Tuning a minibinder against an SB domain-containing protein

The target, an SB domain-containing protein from Pterygota: MAESETLRRTGAELAQGKQRLDIILSRLEKEQLELEKSTVILREKEQELSKAIARLEEQKTIDVDDAVTTTAPLYKQLLNAFAEEAATEDAIYYLGEALRREVIDLETFLKHVRTLSRKQFTLRALMHKCRQKAGLVG

The starting minibinder, 79 residues long: ENFDEDDTVTFTDKNGNEVEMPVWAFYVLMRAASLLKDLGESKETIGKQVAAYLDEEAEDLSEEEKEEVKDFFIDFFFN

Predicted starting complex, target first:
């Protein structure tokens, strides 16, 4: 009787924990899909810019290699920031799981979350600036 | 909109004075408080974490100003 009720109560607690994890996972998947969409858009814009630069070079005798080289570093920087931002978000998610499972204490969790959150802010600011310079904001 | 690291966010205290802090610090506080809320941590624990962070990172703020920032976060997440 007491063991059966304890198991039932423990089962309910596990189900609540699973539900919270499913919510967090769903949010992470949505964020990852949004980042993947941004990557596709950036690649399409890079192609459009290269094409537009080629047209201008026919009109003004602009050096094609210089124009592509100038644009390519922005896209590379954006892709690197995107990947690192995604990795940072994953790390924050796993810190939450580690705290929930009592693998780390609250002090350790907050120390790392604060460091990663500042890093994530910087990466998102960098991505925003790269999009502006590449003409992708809008 | 603008994600410059030098940008600031401004709070108005009860006396109409402006309290200013870096956007990155506000983001860090918001992110940590949100995570603690989602993990089921208490209102008291979240308030303590905000206060501790302000004591470390916003020493130039008065105790009244720190309390206003803490009240903002508690109100945002619990009201």
């Amino acid at each position: 009787m007491a063991e059966s009720e304890t198991l039932r109560r423990t089962g309910a607690e596990l189900a609540q924990g699973k539900q919270r994890l499913d919510i967090i996972l769903s949010r992470l998947e949505k964020e990852q899909l949004e980042l993947e969409k941004s990557t596709v858009i950036l690649r399409e814009k890079e192609q459009e810019l290269s094409k537009a630069i080629a047209r201008l070079e026919e009109q003004k005798t602009i050096d094609v290699d210089d124009a592509v080289t100038t644009t390519a570093p922005l896209y590379k920087q954006l892709l690197n920031a995107f990947a690192e931002e995604a990795a940072t978000e994953d790390a924050i998610y796993y810190l939450g799981e580690a705290l929930r499972r009592e693998v780390i204490d609250l002090e350790t969790f907050l120390k790392h979350v604060r460091t990663l959150s500042r890093k994530q802010f910087t990466l998102r600011a960098l991505m925003h600036k790269c999009r502006q310079k590449a003409g992708l904001v809008g | 909109e603008n994600f410059d690291e030098d940008d600031t966010v401004t709070f108005t205290d009860k006396n109409g004075n402006e309290v200013e802090m870096p956007v990155w610090a506000f983001y860090v506080l918001m992110r940590a408080a949100s995570l603690l809320k989602d993990l089921g941590e208490s209102k008291e624990t979240i308030g303590k974490q905000v206060a501790a962070y302000l004591d470390e990172e916003a020493e130039d703020l008065s105790e009244e100003e720190k309390e206003e920032v803490k009240d903002f976060f508690i109100d945002f997440f619990f009201n």

The site was largely helical. The binder's first helix laid L35, L36 and L39 over a hydrophobic target patch including I92, F109 and L110, while its V23, W24 and Y27 gathered around target F121. Basic target residues, including R114, R118 and R124, lined the site. All structures and effects on binding described here came from computation, not experiment.

Provided V23A was present, the binder's hold on the target was predicted to tighten. Alanine packed against target F121 as valine had, suggesting that a small side chain was enough here and fitted more easily beside the ring. This candidate became the current lead.

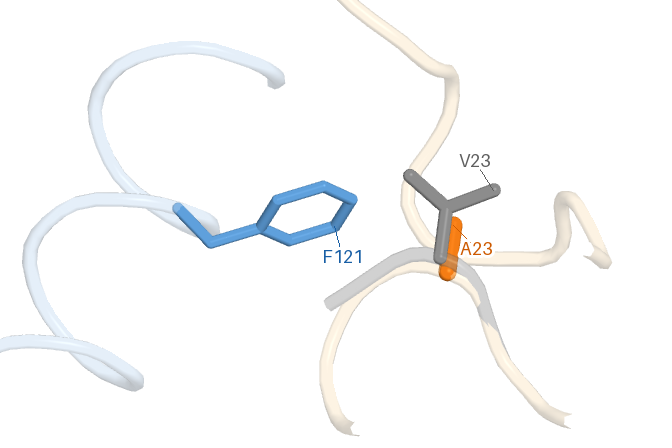
V23A beside target F121, with the old side chain gray, the new one orange and the target blue. Here and below, any dashes link polar atoms that lie close in one sampled model; the text goes by what most predictions agree on, which may be fewer bonds.

Per the model, binding after Y27N, L39N, E41L and Q49D moved sharply downward. In the current lead, Y27 had hydrogen-bonded to target Q120 and R124, L39 had lain against target R100 and F109, and Q49 had met target L110 and R114. Shorter polar replacements may have lost that reach, but the candidate could not be placed reliably.

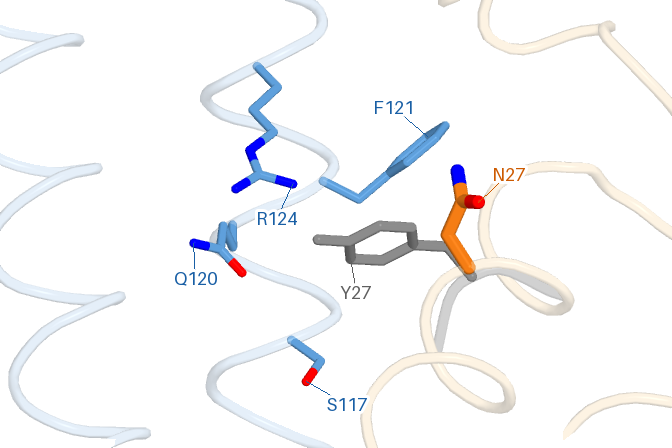
Y27N with target S117, Q120, F121 and R124.

Candidate N2Y was annotated as strongly affinity-enhancing in the prediction. In the binder's N-terminal loop, asparagine had only grazed target H128, whereas tyrosine packed against it, probably because a broad ring offers histidine more surface. N2Y joined V23A in the current lead.

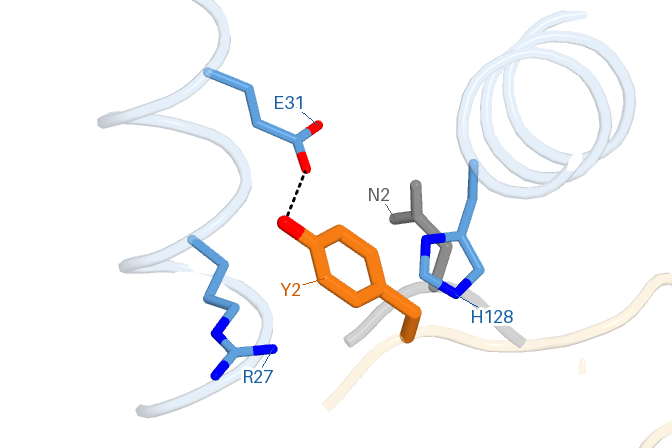
N2Y with target R27, E31 and H128.

Incorporating E5Q, K14S, A32K and L36M was expected to reduce affinity greatly. No trustworthy bound structure emerged, leaving the cause uncertain. E5Q removed the charge behind the current lead's salt bridge to target R118, and A32K put a long, charged side chain near hydrophobic target L110 and V113.

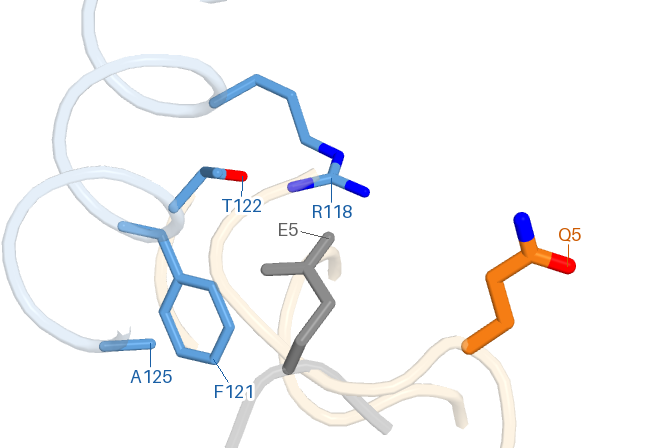
E5Q with target R118, F121, T122 and A125.

For D75H, the prediction amounted to a neutral change. Neither side chain at this third-helix position made lasting contact with the target, and the current lead kept D75.

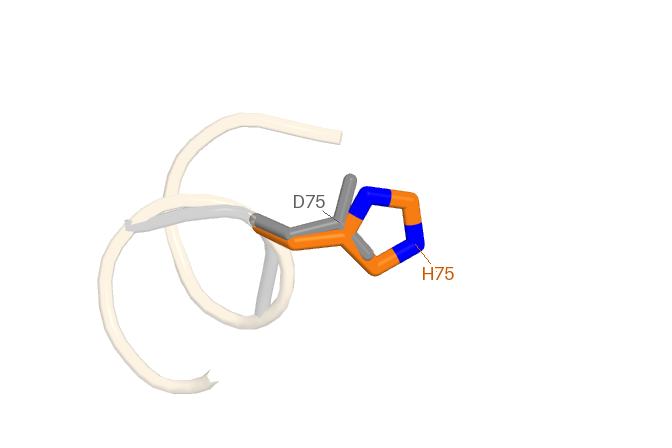
D75H, with no target residue close enough to draw.

With V28H, M30W, A52E and D75I present, the binder's hold was predicted to loosen markedly. V28 had nestled against target R114, S117 and R118, where histidine may have been too bulky, while the other positions had made little or no contact. Without a dependable pose, no single substitution could be blamed.

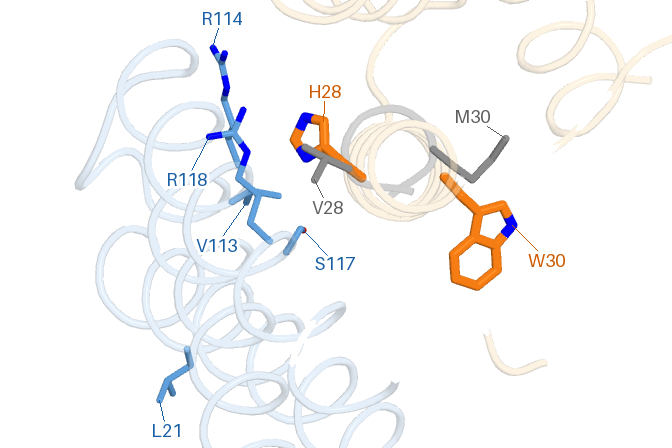
V28H and M30W with target L21, V113, R114, S117 and R118.

Modelled binding after F3L, E5F, W24R and K66I fell far below that of the current lead. F5 rested on target T122 but gave up glutamate's hydrogen bond to it and the salt bridge to target R118. R24 kept tryptophan's partners, target R118 and F121, yet brought positive charge to an already basic surface. Both charge changes plausibly hurt. Binder L3 still met target F121, and I66 stayed off the interface.

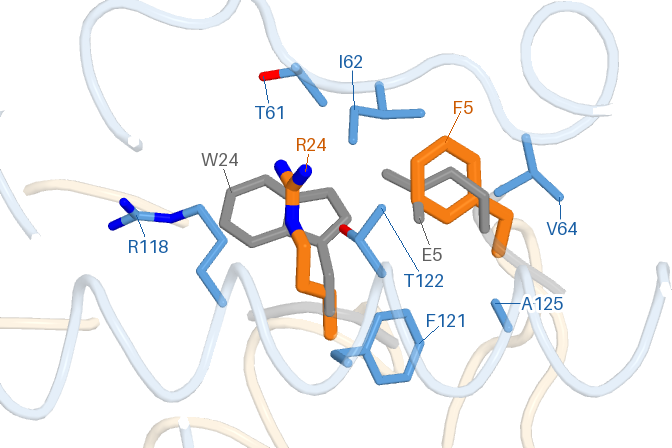
E5F and W24R with target residues including R118, F121 and T122.

Candidate F72H was computed to be affinity-preserving. This third-helix position had no steady target partner before or after, and the substitution was not carried forward.

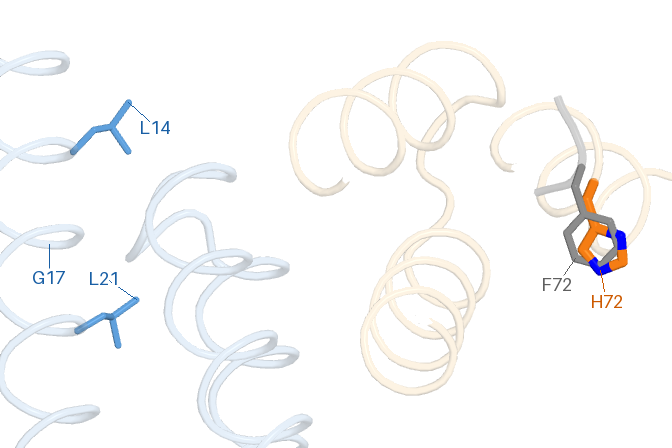
F72H with target L14, G17 and L21.

Incorporating E1W, Y2S, F3L and A23I was predicted to cut affinity steeply. The binder shifted, with W1 reaching target E31 and L35, and L3 spreading across target F121, A125 and H128. However, S2 only brushed target H128, and binder E5 lost its salt bridge. I23 also restored bulk beside target F121. The added contacts apparently could not make up for these changes.

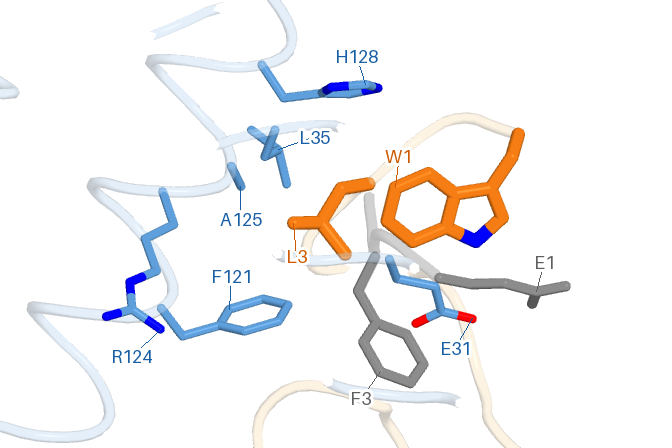
F3L and E1W with target E31, L35, F121, R124, A125 and H128.

For W24Q, the predicted result was a setback. Glutamine still touched target R118 and F121, but binder E5 lost its salt bridge to target R118 and binder R31 came away from target I92. The large indole may therefore have helped seat the binder in a way a flexible amide could not.

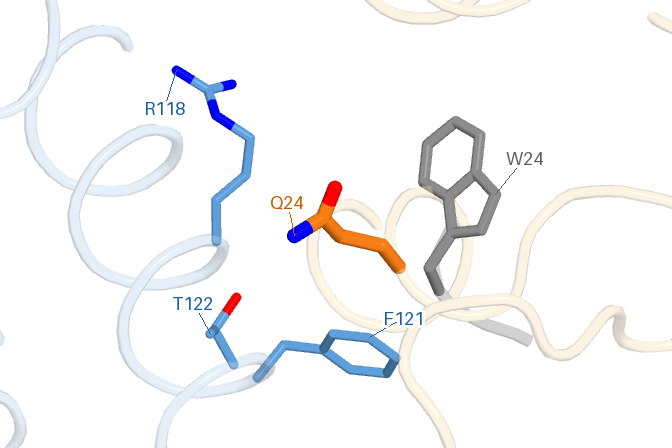
W24Q with target R118, F121 and T122.

Once K14Y, A23M, A52L and F72Y were present, the binder's grip was expected to slacken considerably. M23 still met target F121, perhaps crowding it. In the second helix, L52 lost alanine's faint contact with target R114, and that arginine traded a hydrogen bond with binder Q49 for a salt bridge with binder E56. Neither new tyrosine engaged the target steadily.

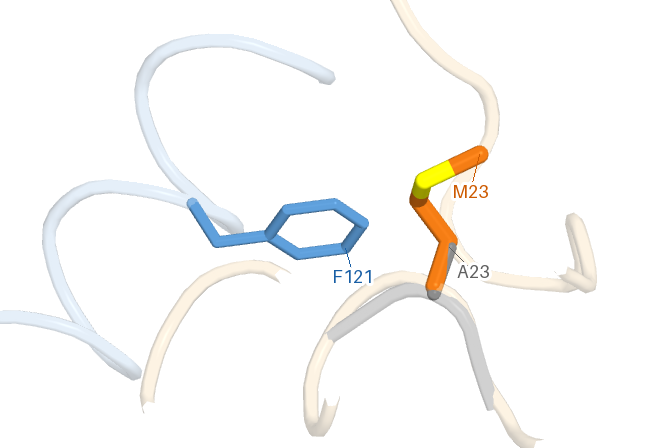
A23M beside target F121.

Per the model, binding after E1M, Y2E, Y53L and I74L moved downward. E2 and L53 still lay against target H128 and R114, respectively, though possibly less snugly than the aromatic rings. Binder E5 lost its salt bridge and Q49 its hydrogen bonding to target R114, which paired with binder E56 instead. Binder M1 and L74 remained outside the interface.

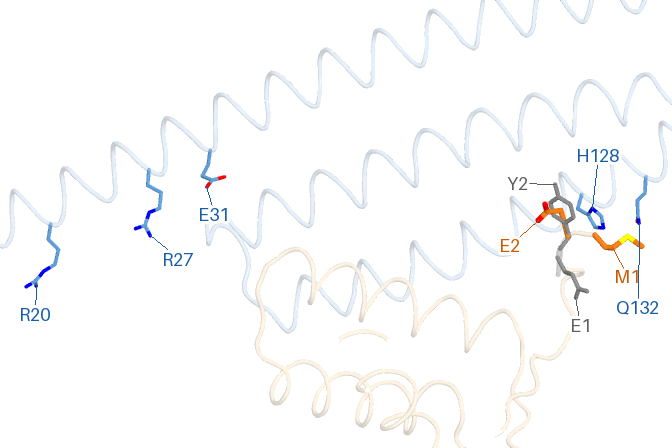
Y2E and E1M with target R20, R27, E31, H128 and Q132.

Candidate L36K was predicted to be severely affinity-lowering. Leucine had packed against target F109 and L110. The model found no convincing placement for the candidate, but the cost of burying a charge on this hydrophobic patch was a likely cause.

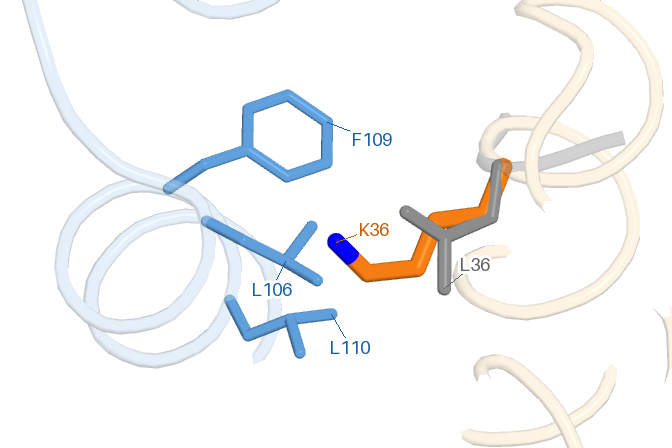
L36K with target L106, F109 and L110.

Incorporating Y27F, R31K, E41Y and L61M was expected to boost affinity. In the loop after the first helix, E41 had scarcely reached target L99, whereas Y41 packed against target L99 and L106. F27 stayed on target S117 and F121, exchanging a hydrogen bond to target Q120 for packing. K31 kept the salt bridge to target E89 but let go of target I92 and Q120, and M61 made no stable contact. Binder L39 gained target L99 while leaving G96 and F109, and binder L36 left target L110. No substitution could be credited alone, and all four entered the current lead.

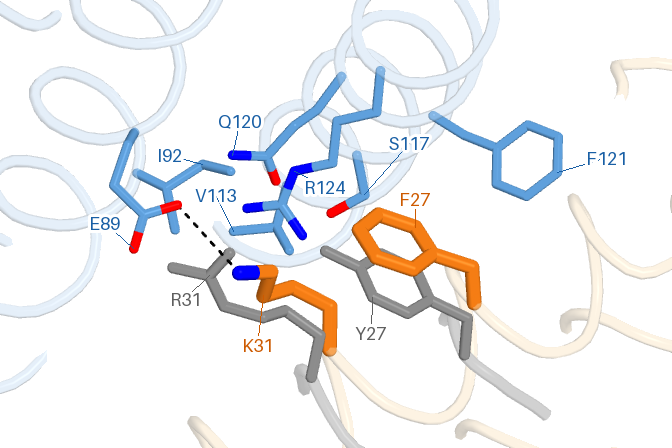
R31K and Y27F with target E89, I92, V113, S117, Q120, F121 and R124.

For Y41R, the computed result was essentially no change. Arginine kept the contact with target L99, presumably through its aliphatic stem, and lost the one with target L106. A ring thus seemed dispensable here, though the current lead retained Y41.

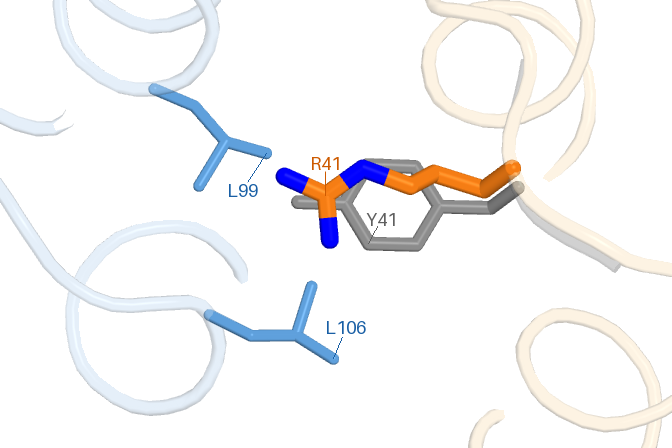
Y41R with target L99 and L106.

With F3M, D4E, E5M and A23L present, the binder's hold was predicted to loosen. The methionines packed more widely around target F121 and A125, while E4 stayed peripheral. Yet M5 could not reproduce glutamate's polar bonds to target R118 and T122, and L23 again put a larger side chain against target F121. Either change could have outweighed the extra packing.

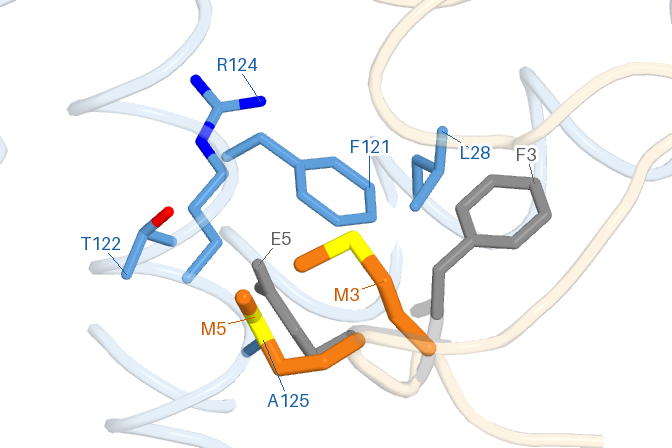
E5M and F3M with target L28, F121, T122, R124 and A125.

Modelled binding after F3Y moved neither up nor down appreciably. Both rings rested on target F121, and the hydroxyl appeared to add nothing, so F3 stayed.

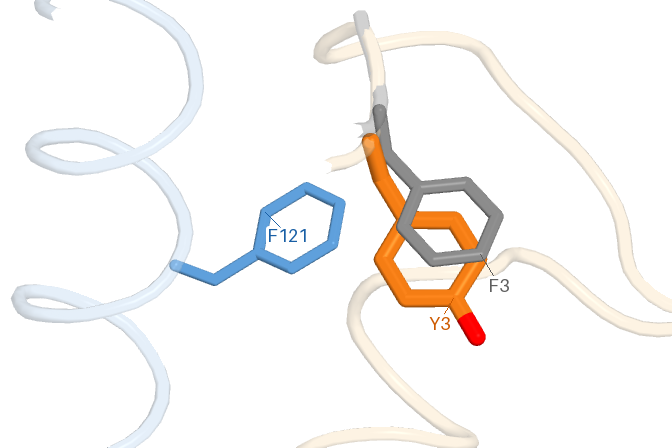
F3Y beside target F121.

The best design overall carried N2Y, V23A, Y27F, R31K, E41Y and L61M. Its interface was modelled with confidence, and it was predicted to bind far better than the start.

Its sequence: EYFDEDDTVTFTDKNGNEVEMPAWAFFVLMKAASLLKDLGYSKETIGKQVAAYLDEEAEDMSEEEKEEVKDFFIDFFFN

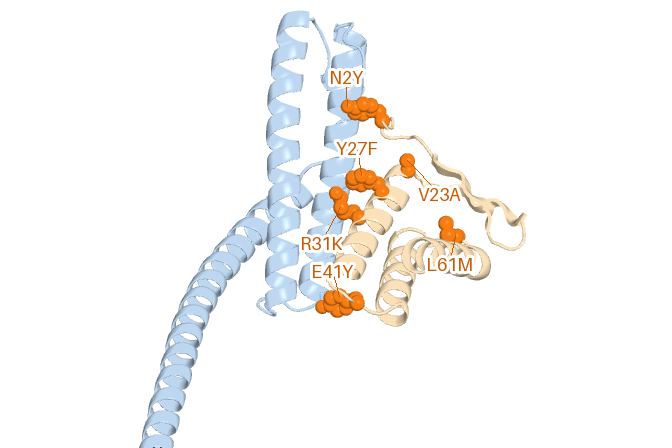
The final complex, with the target pale blue, the binder pale orange and side chains that differ from the start as orange spheres.

The predictions favored an aromatic ring at binder position 2 against target H128, and a small alanine at 23 alongside aromatic residues at 3, 24 and 27 around target F121. The best design covered the target's hydrophobic patch with L35, L36 and L39, with tyrosine or arginine acceptable at binder position 41. It also paired binder E5 with target R118 and T122, binder K31 with target E89, and binder V28, Q49 and Y53 with target R114.

The clearest things to avoid were lysine at binder position 36 and glutamine at 24. Larger side chains at 23 and loss of the acid at 5 also looked unfavorable, although most of that evidence came from combined substitutions. Single changes in the binder's third helix offered no predicted gain.